Mutating a minibinder against a UPF0102 protein

A tryptophan on a helix was the most distinctive residue of the site on UPF0102 protein A2731_02300, from Candidatus Buchananbacteria. From there the site ran across exposed strands to a second helix and neighbouring loops. The binder was an 86-residue miniprotein. All structures were computed, and computation rather than measurement decided whether each mutation strengthened, weakened or maintained binding.

Target sequence: MSNNKKIGKSGERIAKWYFKNRGYQILETNYHTRQGEIDIICKKDMELVFVEVKTRTSTSFGYPEQAINEQKQKHLAEAIEKFVSEYQGQIELIRIDAICIQLNSHGKASIKHFENIIQDTNHNDFEN

Starting binder sequence: NDDDIYIELFKKALKRLRKLEKALKKDDSKEAKELYKFAMTISKPILVLINKYEQKNGKGRPSRQIDYDLTDEELKKIFGDASDDD

The two are predicted to dock like this:
């Protein structure tokens, strides 16, 4: 197993634990469609949350603010629509989150969780 | 603005569709099943639209960042408990 696959799997396990520990019910992991993939789908109360997981071993954390380009956003939207069309439970709200997990060389892990990162291509391609 | 008025109308329509879906789900007839499928076909895109609009326009839950450092005990619980046979 490549080192990047081990790191990615570790990050996804931490992300799952993080959401469960905060009271979310995990509905799916690695939900795959023809159009795209969603790393974690979870729910708390009547709010459905779609989570992008990024795992890093460097000190750079630029991903959540800049990494979701127009193509990715379209694929996420299509995958979300497919899941919602099939989901039988009650849903009042939908939210897209990103979670960045940094693994350091001392075996420590830190989390940056970005709630509600919904992006419109014209409004959200720049940070200042 | 004018888009807010339309979104409120969609919210009202969604609420009525949800009530209809609940009622139809209790009915096993072929007609009720077809109507349920149609209602869900309409209501789910409306939900997605409403949430996208509200997030974009700051009416949903606010964006926020939460930082959390995992403890050694938490990491052990996540990864290191291979013999948890209780």
């Amino acid at each position: 197993m490549s080192n990047n696959k081990k790191i990615g799997k570790s990050g996804e396990r931490i992300a799952k634990w993080y959401f469960k520990n905060r009271g979310y019910q995990i509905l799916e992991t690695n939900y795959h469609t023809r159009q795209g993939e969603i790393d974690i789908i979870c729910k708390k109360d009547m709010e459905l949350v779609f989570v992008e997981v990024k795992t890093r071993t460097s000190t750079s954390f630029g991903y959540p603010e800049q990494a979701i380009n127009e193509q990715k956003q379209k694929h996420l939207a299509e995958a979300i629509e497919k899941f919602v069309s099939e989901y039988q439970g009650q849903i009042e709200l939908i939210r897209i989150d990103a979670i960045c997990i940094q693994l350091n060389s001392h075996g420590k892990a830190s989390i940056k969780h970005f709630e509600n990162i919904i992006q419109d291509t014209n409004h959200n391609d720049f940070e200042n | 603005n004018d888009d807010d008025i339309y979104i409120e109308l969609f919210k009202k329509a969604l609420k009525r569709l949800r009530k209809l879906e609940k009622a139809l789900k209790k009915d096993d007839s072929k007609e009720a099943k077809e109507l349920y499928k149609f209602a869900m076909t309409i209501s789910k895109p409306i939900l997605v639209l409403i949430n996208k609009y509200e997030q974009k326009n700051g009416k949903g839950r606010p964006s926020r960042q939460i930082d959390y450092d995992l403890t050694d005990e938490e990491l052990k619980k996540i990864f290191g408990d291979a013999s948890d046979d209780d």

In the starting model, binder helix 2 lay against target E81, V84 and I91 to I94. A binder strand paired with the target strand running from I111 to E115, while the following loop and helix 3 covered target I14 and the tryptophan, W17. Each round mutated the working design, meaning the best design so far, and was compared with it. All mutations were in the binder.

Round 1 tried V48W, and the variant's predicted binding paralleled that of the working design. In helix 2, valine had rested against target E81. Tryptophan also reached target A77, I80 and I94, but binder N51 lost its contact with I94. The larger ring may simply have traded one contact for others, and it was not kept.

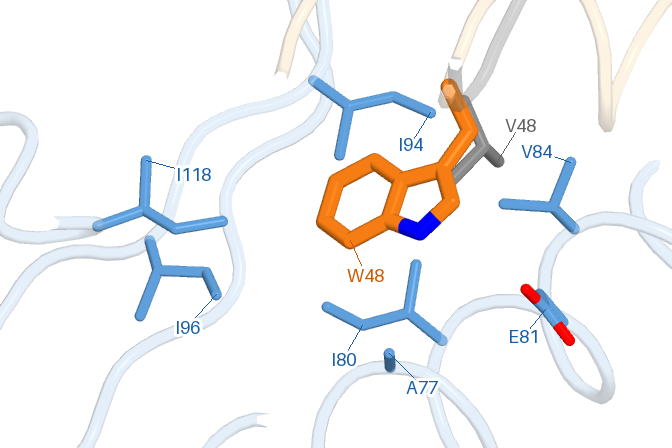
V48W near target A77, I80, E81 and I94, with the old side chain gray, the new one orange and target residues blue. Throughout, dashed lines are the polar contacts of just the one model drawn; the text counts only contacts that most of the models share.

With D72V in place in round 2, predicted binding was about the same as for the working design. The helix 3 aspartate had formed a salt bridge with target K108, whereas valine made no lasting contact. Exposed salt bridges compete with water, which may explain why this one seemed dispensable.

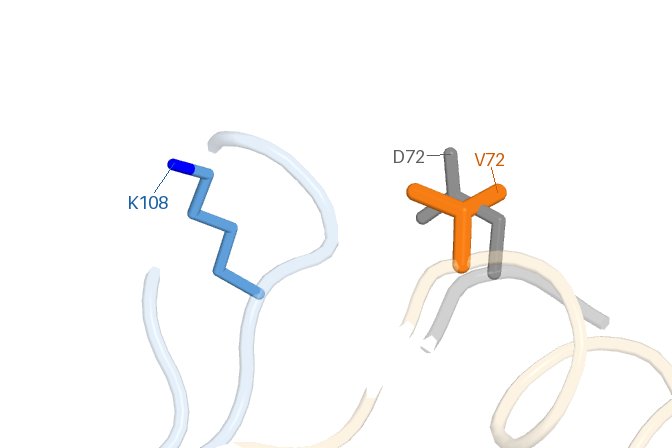
D72V beside target K108.

Round 3 combined V48P, R64K, D69S and F79I, giving a variant predicted to be as good a binder as the working design. Proline at 48 lost the contact with target E81, and isoleucine at 79 lost those with target S10, R13 and I14. In the strand, K64 kept its backbone pairing with target E115 but not the salt bridge, and position 69 remained peripheral. The binder also adopted a different pose, so the tie said little about any single mutation.

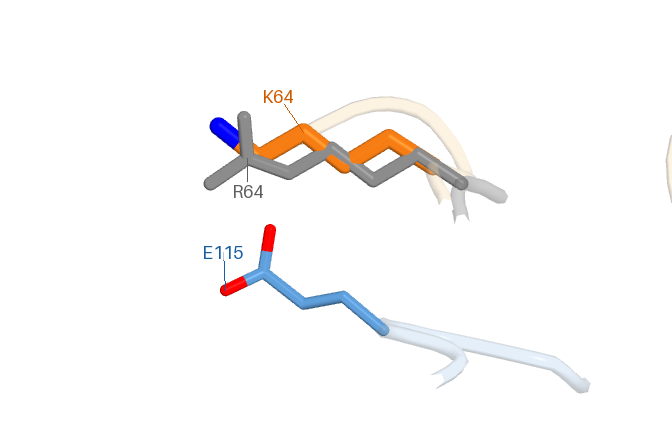
R64K beside target E115.

Under K22S in round 4, the interface was predicted to become neither stronger nor weaker. Both lysine and serine at this helix 1 position only grazed target Q90, leaving little to gain or lose.

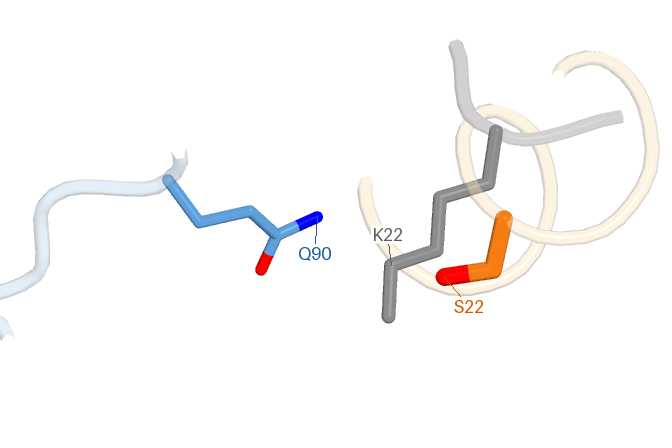
K22S near target Q90.

In round 5, the Q65R variant matched the working design in computed binding. Like glutamine, arginine lay against target F114 from the binder strand, but it brought a positive charge near target K112. Elsewhere, binder M40 and V48 gained contacts while K44 lost backbone hydrogen bonds to the target, and these shifts may have balanced out.

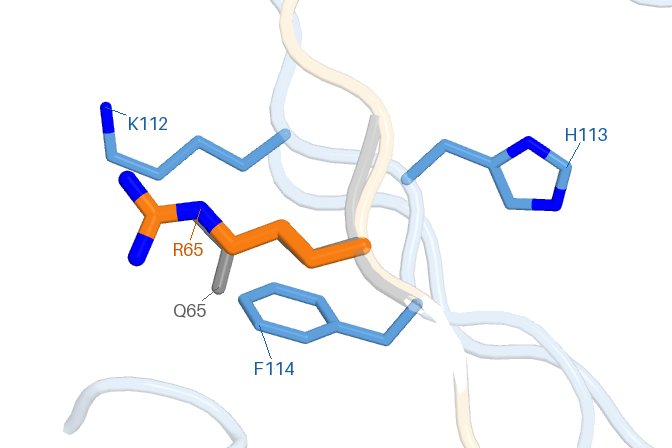
Q65R with target K112, H113 and F114.

With M40L in round 6, expected binding stayed about the same. Methionine in helix 2 had only brushed target Y87 and Q88, and leucine brushed Y87 alone. Neither hydrophobic side chain was really engaged.

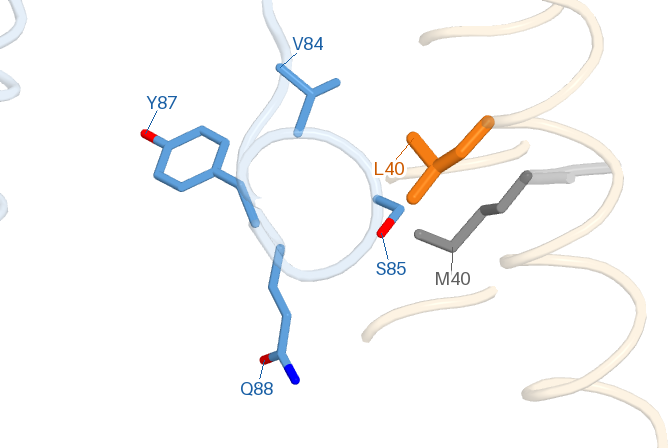
M40L near target Y87 and Q88.

Round 7 brought K22L, I66V, D72S and E74D together, and the variant was modelled as an equally good binder. The shorter valine at 66 retained backbone pairing with target H113 but no longer packed against H113 or E115. S72 gave up the salt bridge to target K108, D74 still touched target W17, and L22 stayed at the margin. Preserved strand pairing may have made the losses tolerable.

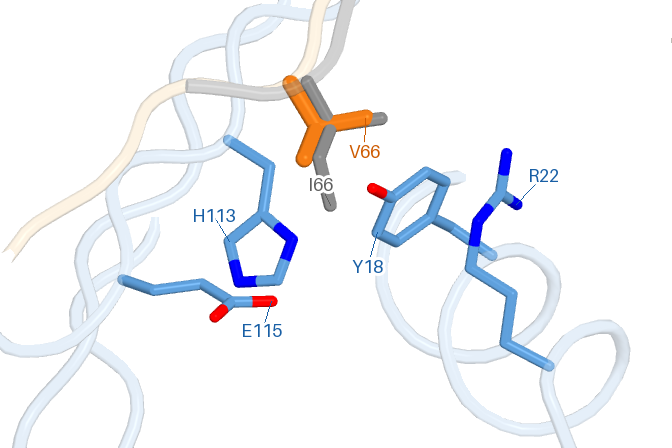
I66V with target Y18, R22, H113 and E115.

Under L75I in round 8, the computed interface held its strength. Either isomer in helix 3 leaned on target K108, and a new salt bridge between binder D85 and target R13 brought no evident benefit. The starting sequence was still the working design.

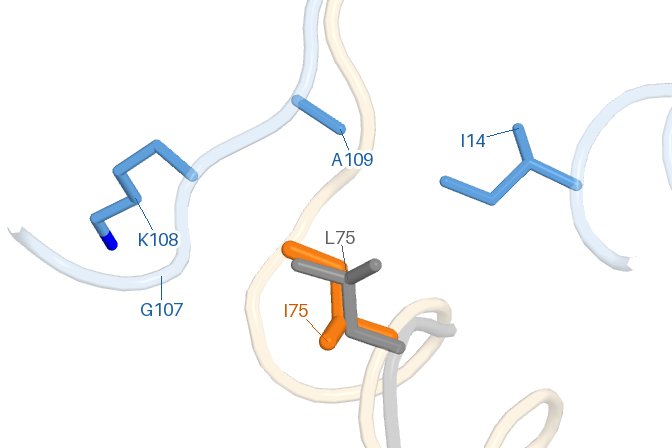
L75I near target I14, K108 and A109.

Round 9 introduced L47W, I66F, E74R and I78L, and the variant's predicted binding fell far below that of the working design. No reliable pose emerged, so the new contacts could not be read. The original residues had spanned the interface: binder L47 on target I91, E92 and I94, binder I66 on target H113 and E115, and binder E74 and I78 on target W17. Crowding by the larger aromatics was one possibility, but no single mutation could be blamed.

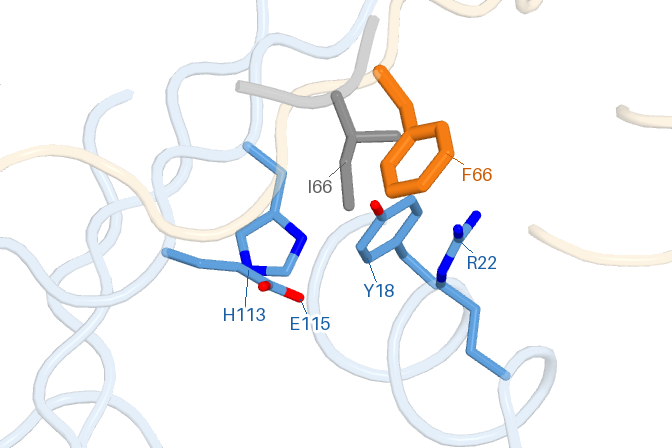
I66F, overlaid on the earlier design's pose, with target Y18, R22, H113 and E115.

With K52L in place in round 10, predicted binding was stronger than for the working design. The helix 2 lysine had made no stable contact, whereas leucine settled against target A77, I94 and I96. Binder V48 also gained target V84 and I94, although K44 lost some hydrogen bonds. Covering a hydrophobic patch with a nonpolar side chain probably explained the gain, and K52L entered the working design.

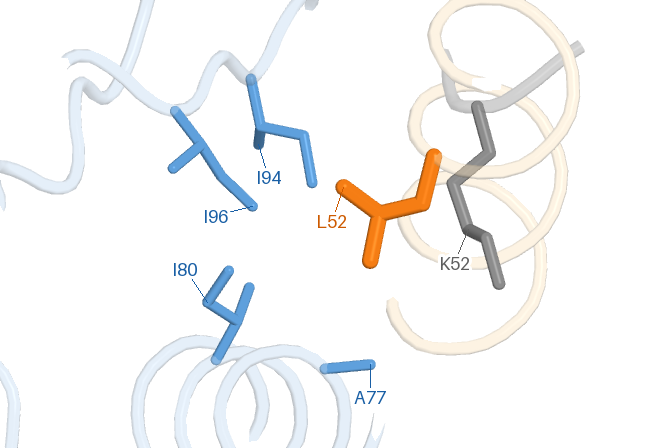
K52L with target A77, I80, I94 and I96.

In round 11, the S63M variant was predicted to be a better binder than the working design. Serine, in the loop before the binder strand, by then scarcely reached target E115 and N116. Methionine stretched across target F114, N116, I117 and Q119. Its long, flexible side chain likely buried surface that serine left open, outweighing the lost contact between binder L52 and target I96. S63M was carried forward.

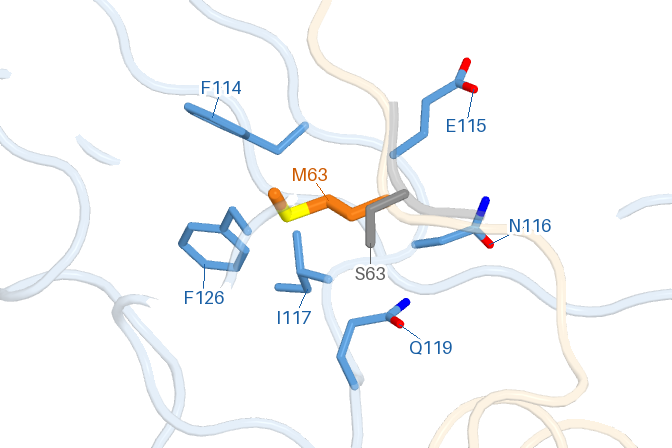
S63M with target F114, N116, I117 and Q119.

Under S43K in round 12, the interface was expected to be neither stronger nor weaker. Serine in helix 2 had no consistent partner, and lysine formed a salt bridge with target E92. Binder E21 gained a hydrogen bond to target Q90 but also approached the like-charged E92, perhaps offsetting the benefit. The serine stayed.

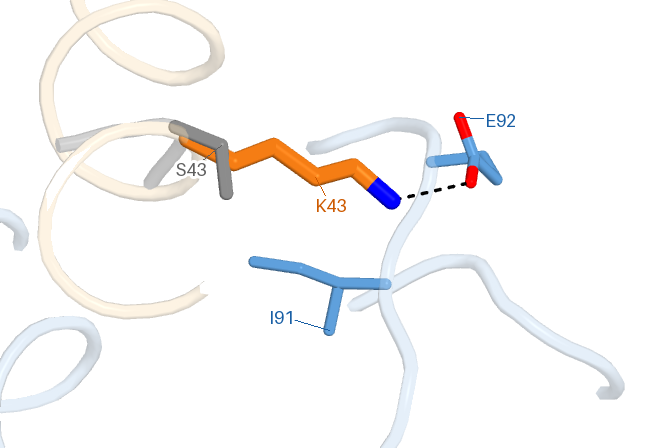
S43K near target I91 and E92.

Round 13 tested Y36F, V48L, Q55M and F79D, and the variant's modelled binding paralleled that of the working design. In helix 2, F36 came to rest on target Q90, and L48 exchanged target V84 for I80 and E81 while keeping I94. M55 replaced a hydrogen bond to the backbone of target I94 with packing against I94, I96 and I118. In helix 3, D79 abandoned the phenylalanine's contacts and only skimmed target R13. Gains and losses may have cancelled, and none of these mutations was retained.

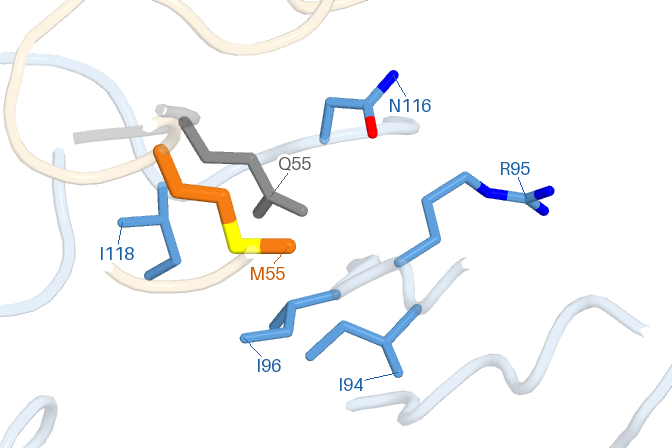
Q55M with target I94, I96 and I118.

With P62Q, Q65L, Y68K and L70I in place in round 14, predicted binding was weaker than for the working design. Binder Q62 lost the backbone hydrogen bond to target N116, while L65 added target K112 to its F114 contact. K68 still touched target W17 and reached Y18, but no longer packed on I111, and I70 lost W17. Backbone pairing at 68 and 70 survived. Poorer hydrophobic cover around the tryptophan was a plausible cause, though the mutations were not separated, and the set was dropped.

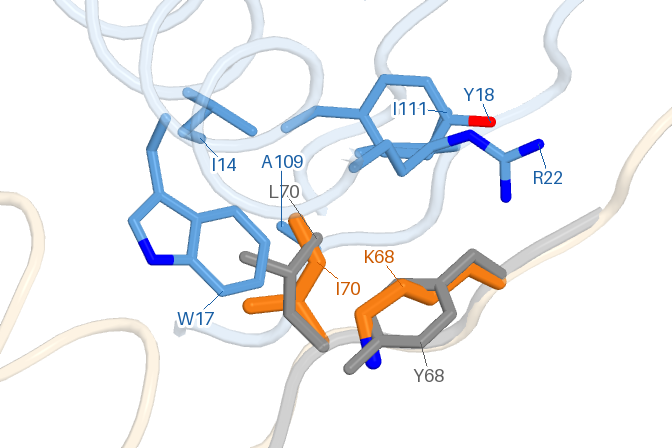
Y68K and L70I with target I14, W17, Y18, A109 and I111.

In round 15, the K56Q variant was computed to bind as well as the working design. Both side chains at this helix 2 position hydrogen-bonded to target Q73. Glutamine touched target I118, but a backbone hydrogen bond to target D120 disappeared. The exchange looked even, and lysine remained.

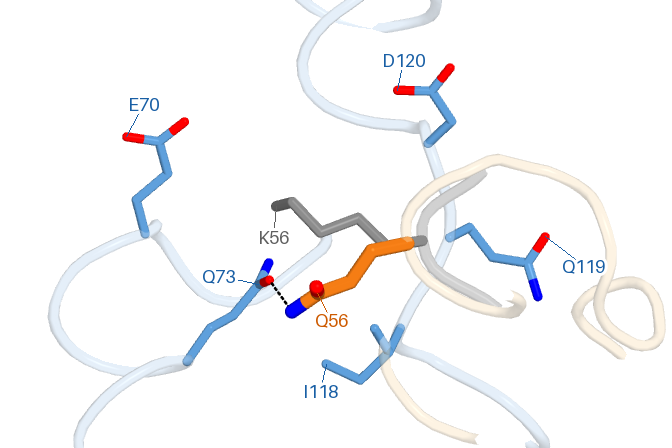
K56Q with target Q73, I118 and D120.

Under Q55M alone in round 16, the interface was predicted to become stronger. As in round 13, the hydrogen bond to the backbone of target I94 gave way to packing on I94, I96 and I118. Methionine appeared to suit this cluster of isoleucines better than a polar amide did, even though binder V48 and N51 lost some packing. Its companions in round 13 had presumably masked the benefit. Q55M joined the working design.

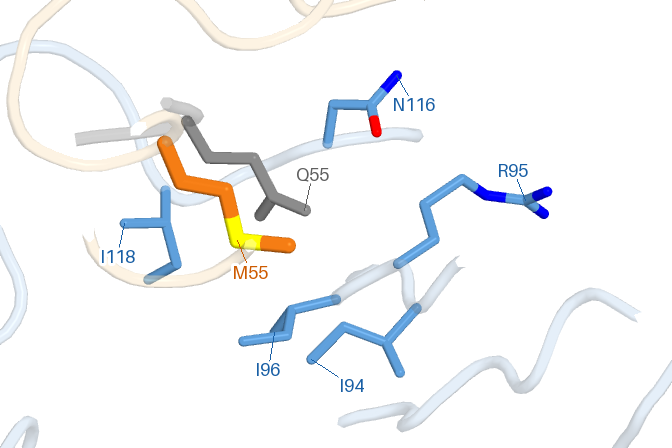
Q55M beside target I94, R95, I96 and I118.

Round 17 returned to S43K, and the variant again equalled the working design in predicted binding. Unlike serine, lysine paired with target E92 and hydrogen-bonded to the backbone of target I91. However, binder R18 lost its own bond to that backbone, and binder E21 again neared E92. Polar contacts seemed to be reshuffled with little net gain, so the mutation was left out.

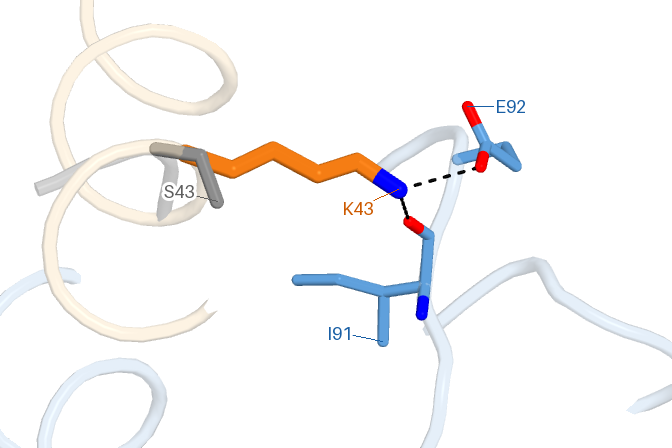
S43K beside target I91 and E92.

With I66K in round 18, computed binding was about the same as for the working design. Lysine kept the backbone pairing with target H113, lost the side-chain packing on it, and formed a salt bridge with target E115. Binder R64 lost its bridge to that same glutamate, so E115 apparently just changed partners. The working design was unchanged.

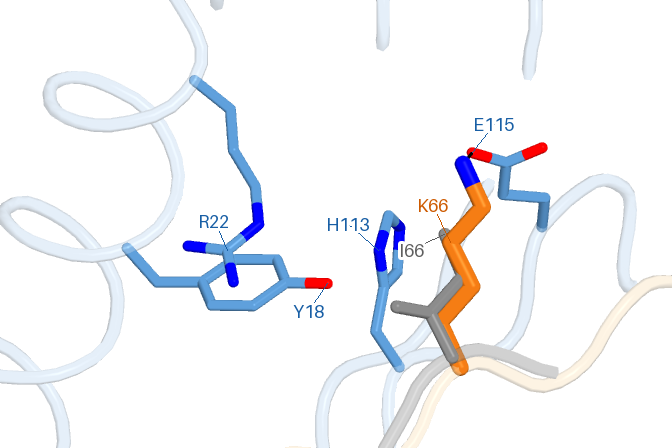
I66K with target H113 and E115.

Round 19 combined E21Q, L47V, I66K and F79N, and the variant was predicted to be a better binder than the working design. In helix 1, Q21 hydrogen-bonded to target Q90, where glutamate had lacked a steady partner. In helix 2, V47 added target L93 to the leucine's contacts with I91 and E92. K66 again bridged to target E115, and N79 swapped packing on target S10, R13 and I14 for a hydrogen bond to R13, while binder L75 picked up I14. Removing a negative charge near target E92 may have helped. Since I66K alone had been neutral, the gain probably required one or more of the other mutations, and all four were kept.

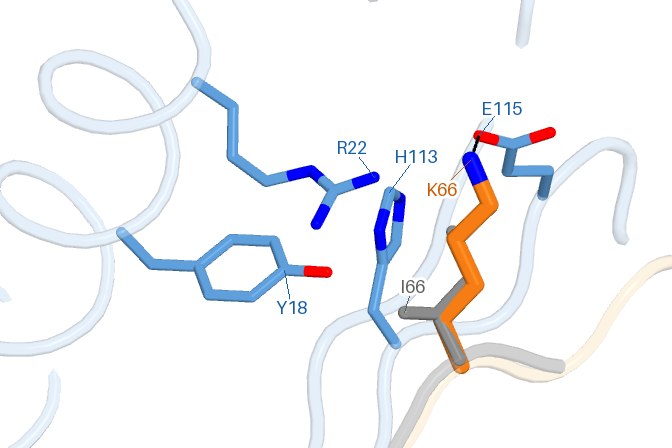
I66K with target Y18, R22, H113 and E115.

This was the best design overall, carrying E21Q, L47V, K52L, Q55M, S63M, I66K and F79N. Its modelled interface was confident, and its predicted binding was far better than that of the starting design.

Final binder sequence: NDDDIYIELFKKALKRLRKLQKALKKDDSKEAKELYKFAMTISKPIVVLINLYEMKNGKGRPMRQKDYDLTDEELKKINGDASDDD

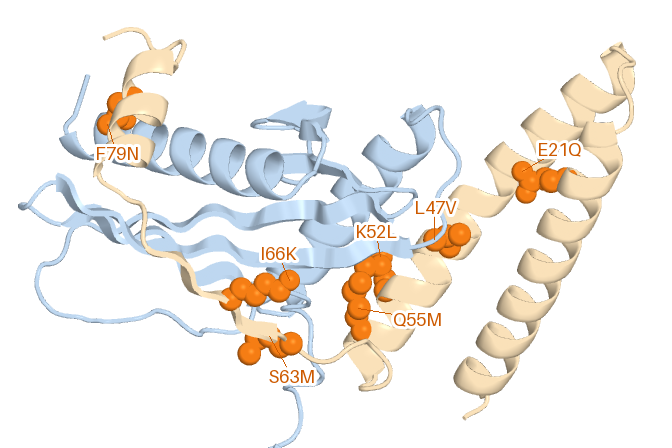
The whole final complex, with the target pale blue, the binder pale orange and side chains that differ from the start as orange spheres.

Above all, the predictions favored nonpolar side chains on uncovered hydrophobic parts of this target. Leucine at binder position 52 and methionine at 55 covered the patch formed by target A77, I94, I96 and I118, and methionine at 63 lay over target F114. Each helped as a single mutation. Modest aliphatic residues at 47 and 48 were enough to cover the adjoining surface.

The favored designs also kept the backbone pairing from binder positions 64 to 70, with Y68, L70 and I78 clustered around target W17. At the rim, the best design placed amides at 21 and 79 against target Q90 and R13, though their separate value was not established.

The predictions gave little reason to pursue extra salt bridges at 43 or 66 on their own, or substitutions at peripheral positions such as 22 and 40. They argued against combining bulky aromatics at 47 and 66 with changes in helix 3, and against disturbing the residues around target W17, although both warnings came from mutations tested only in groups.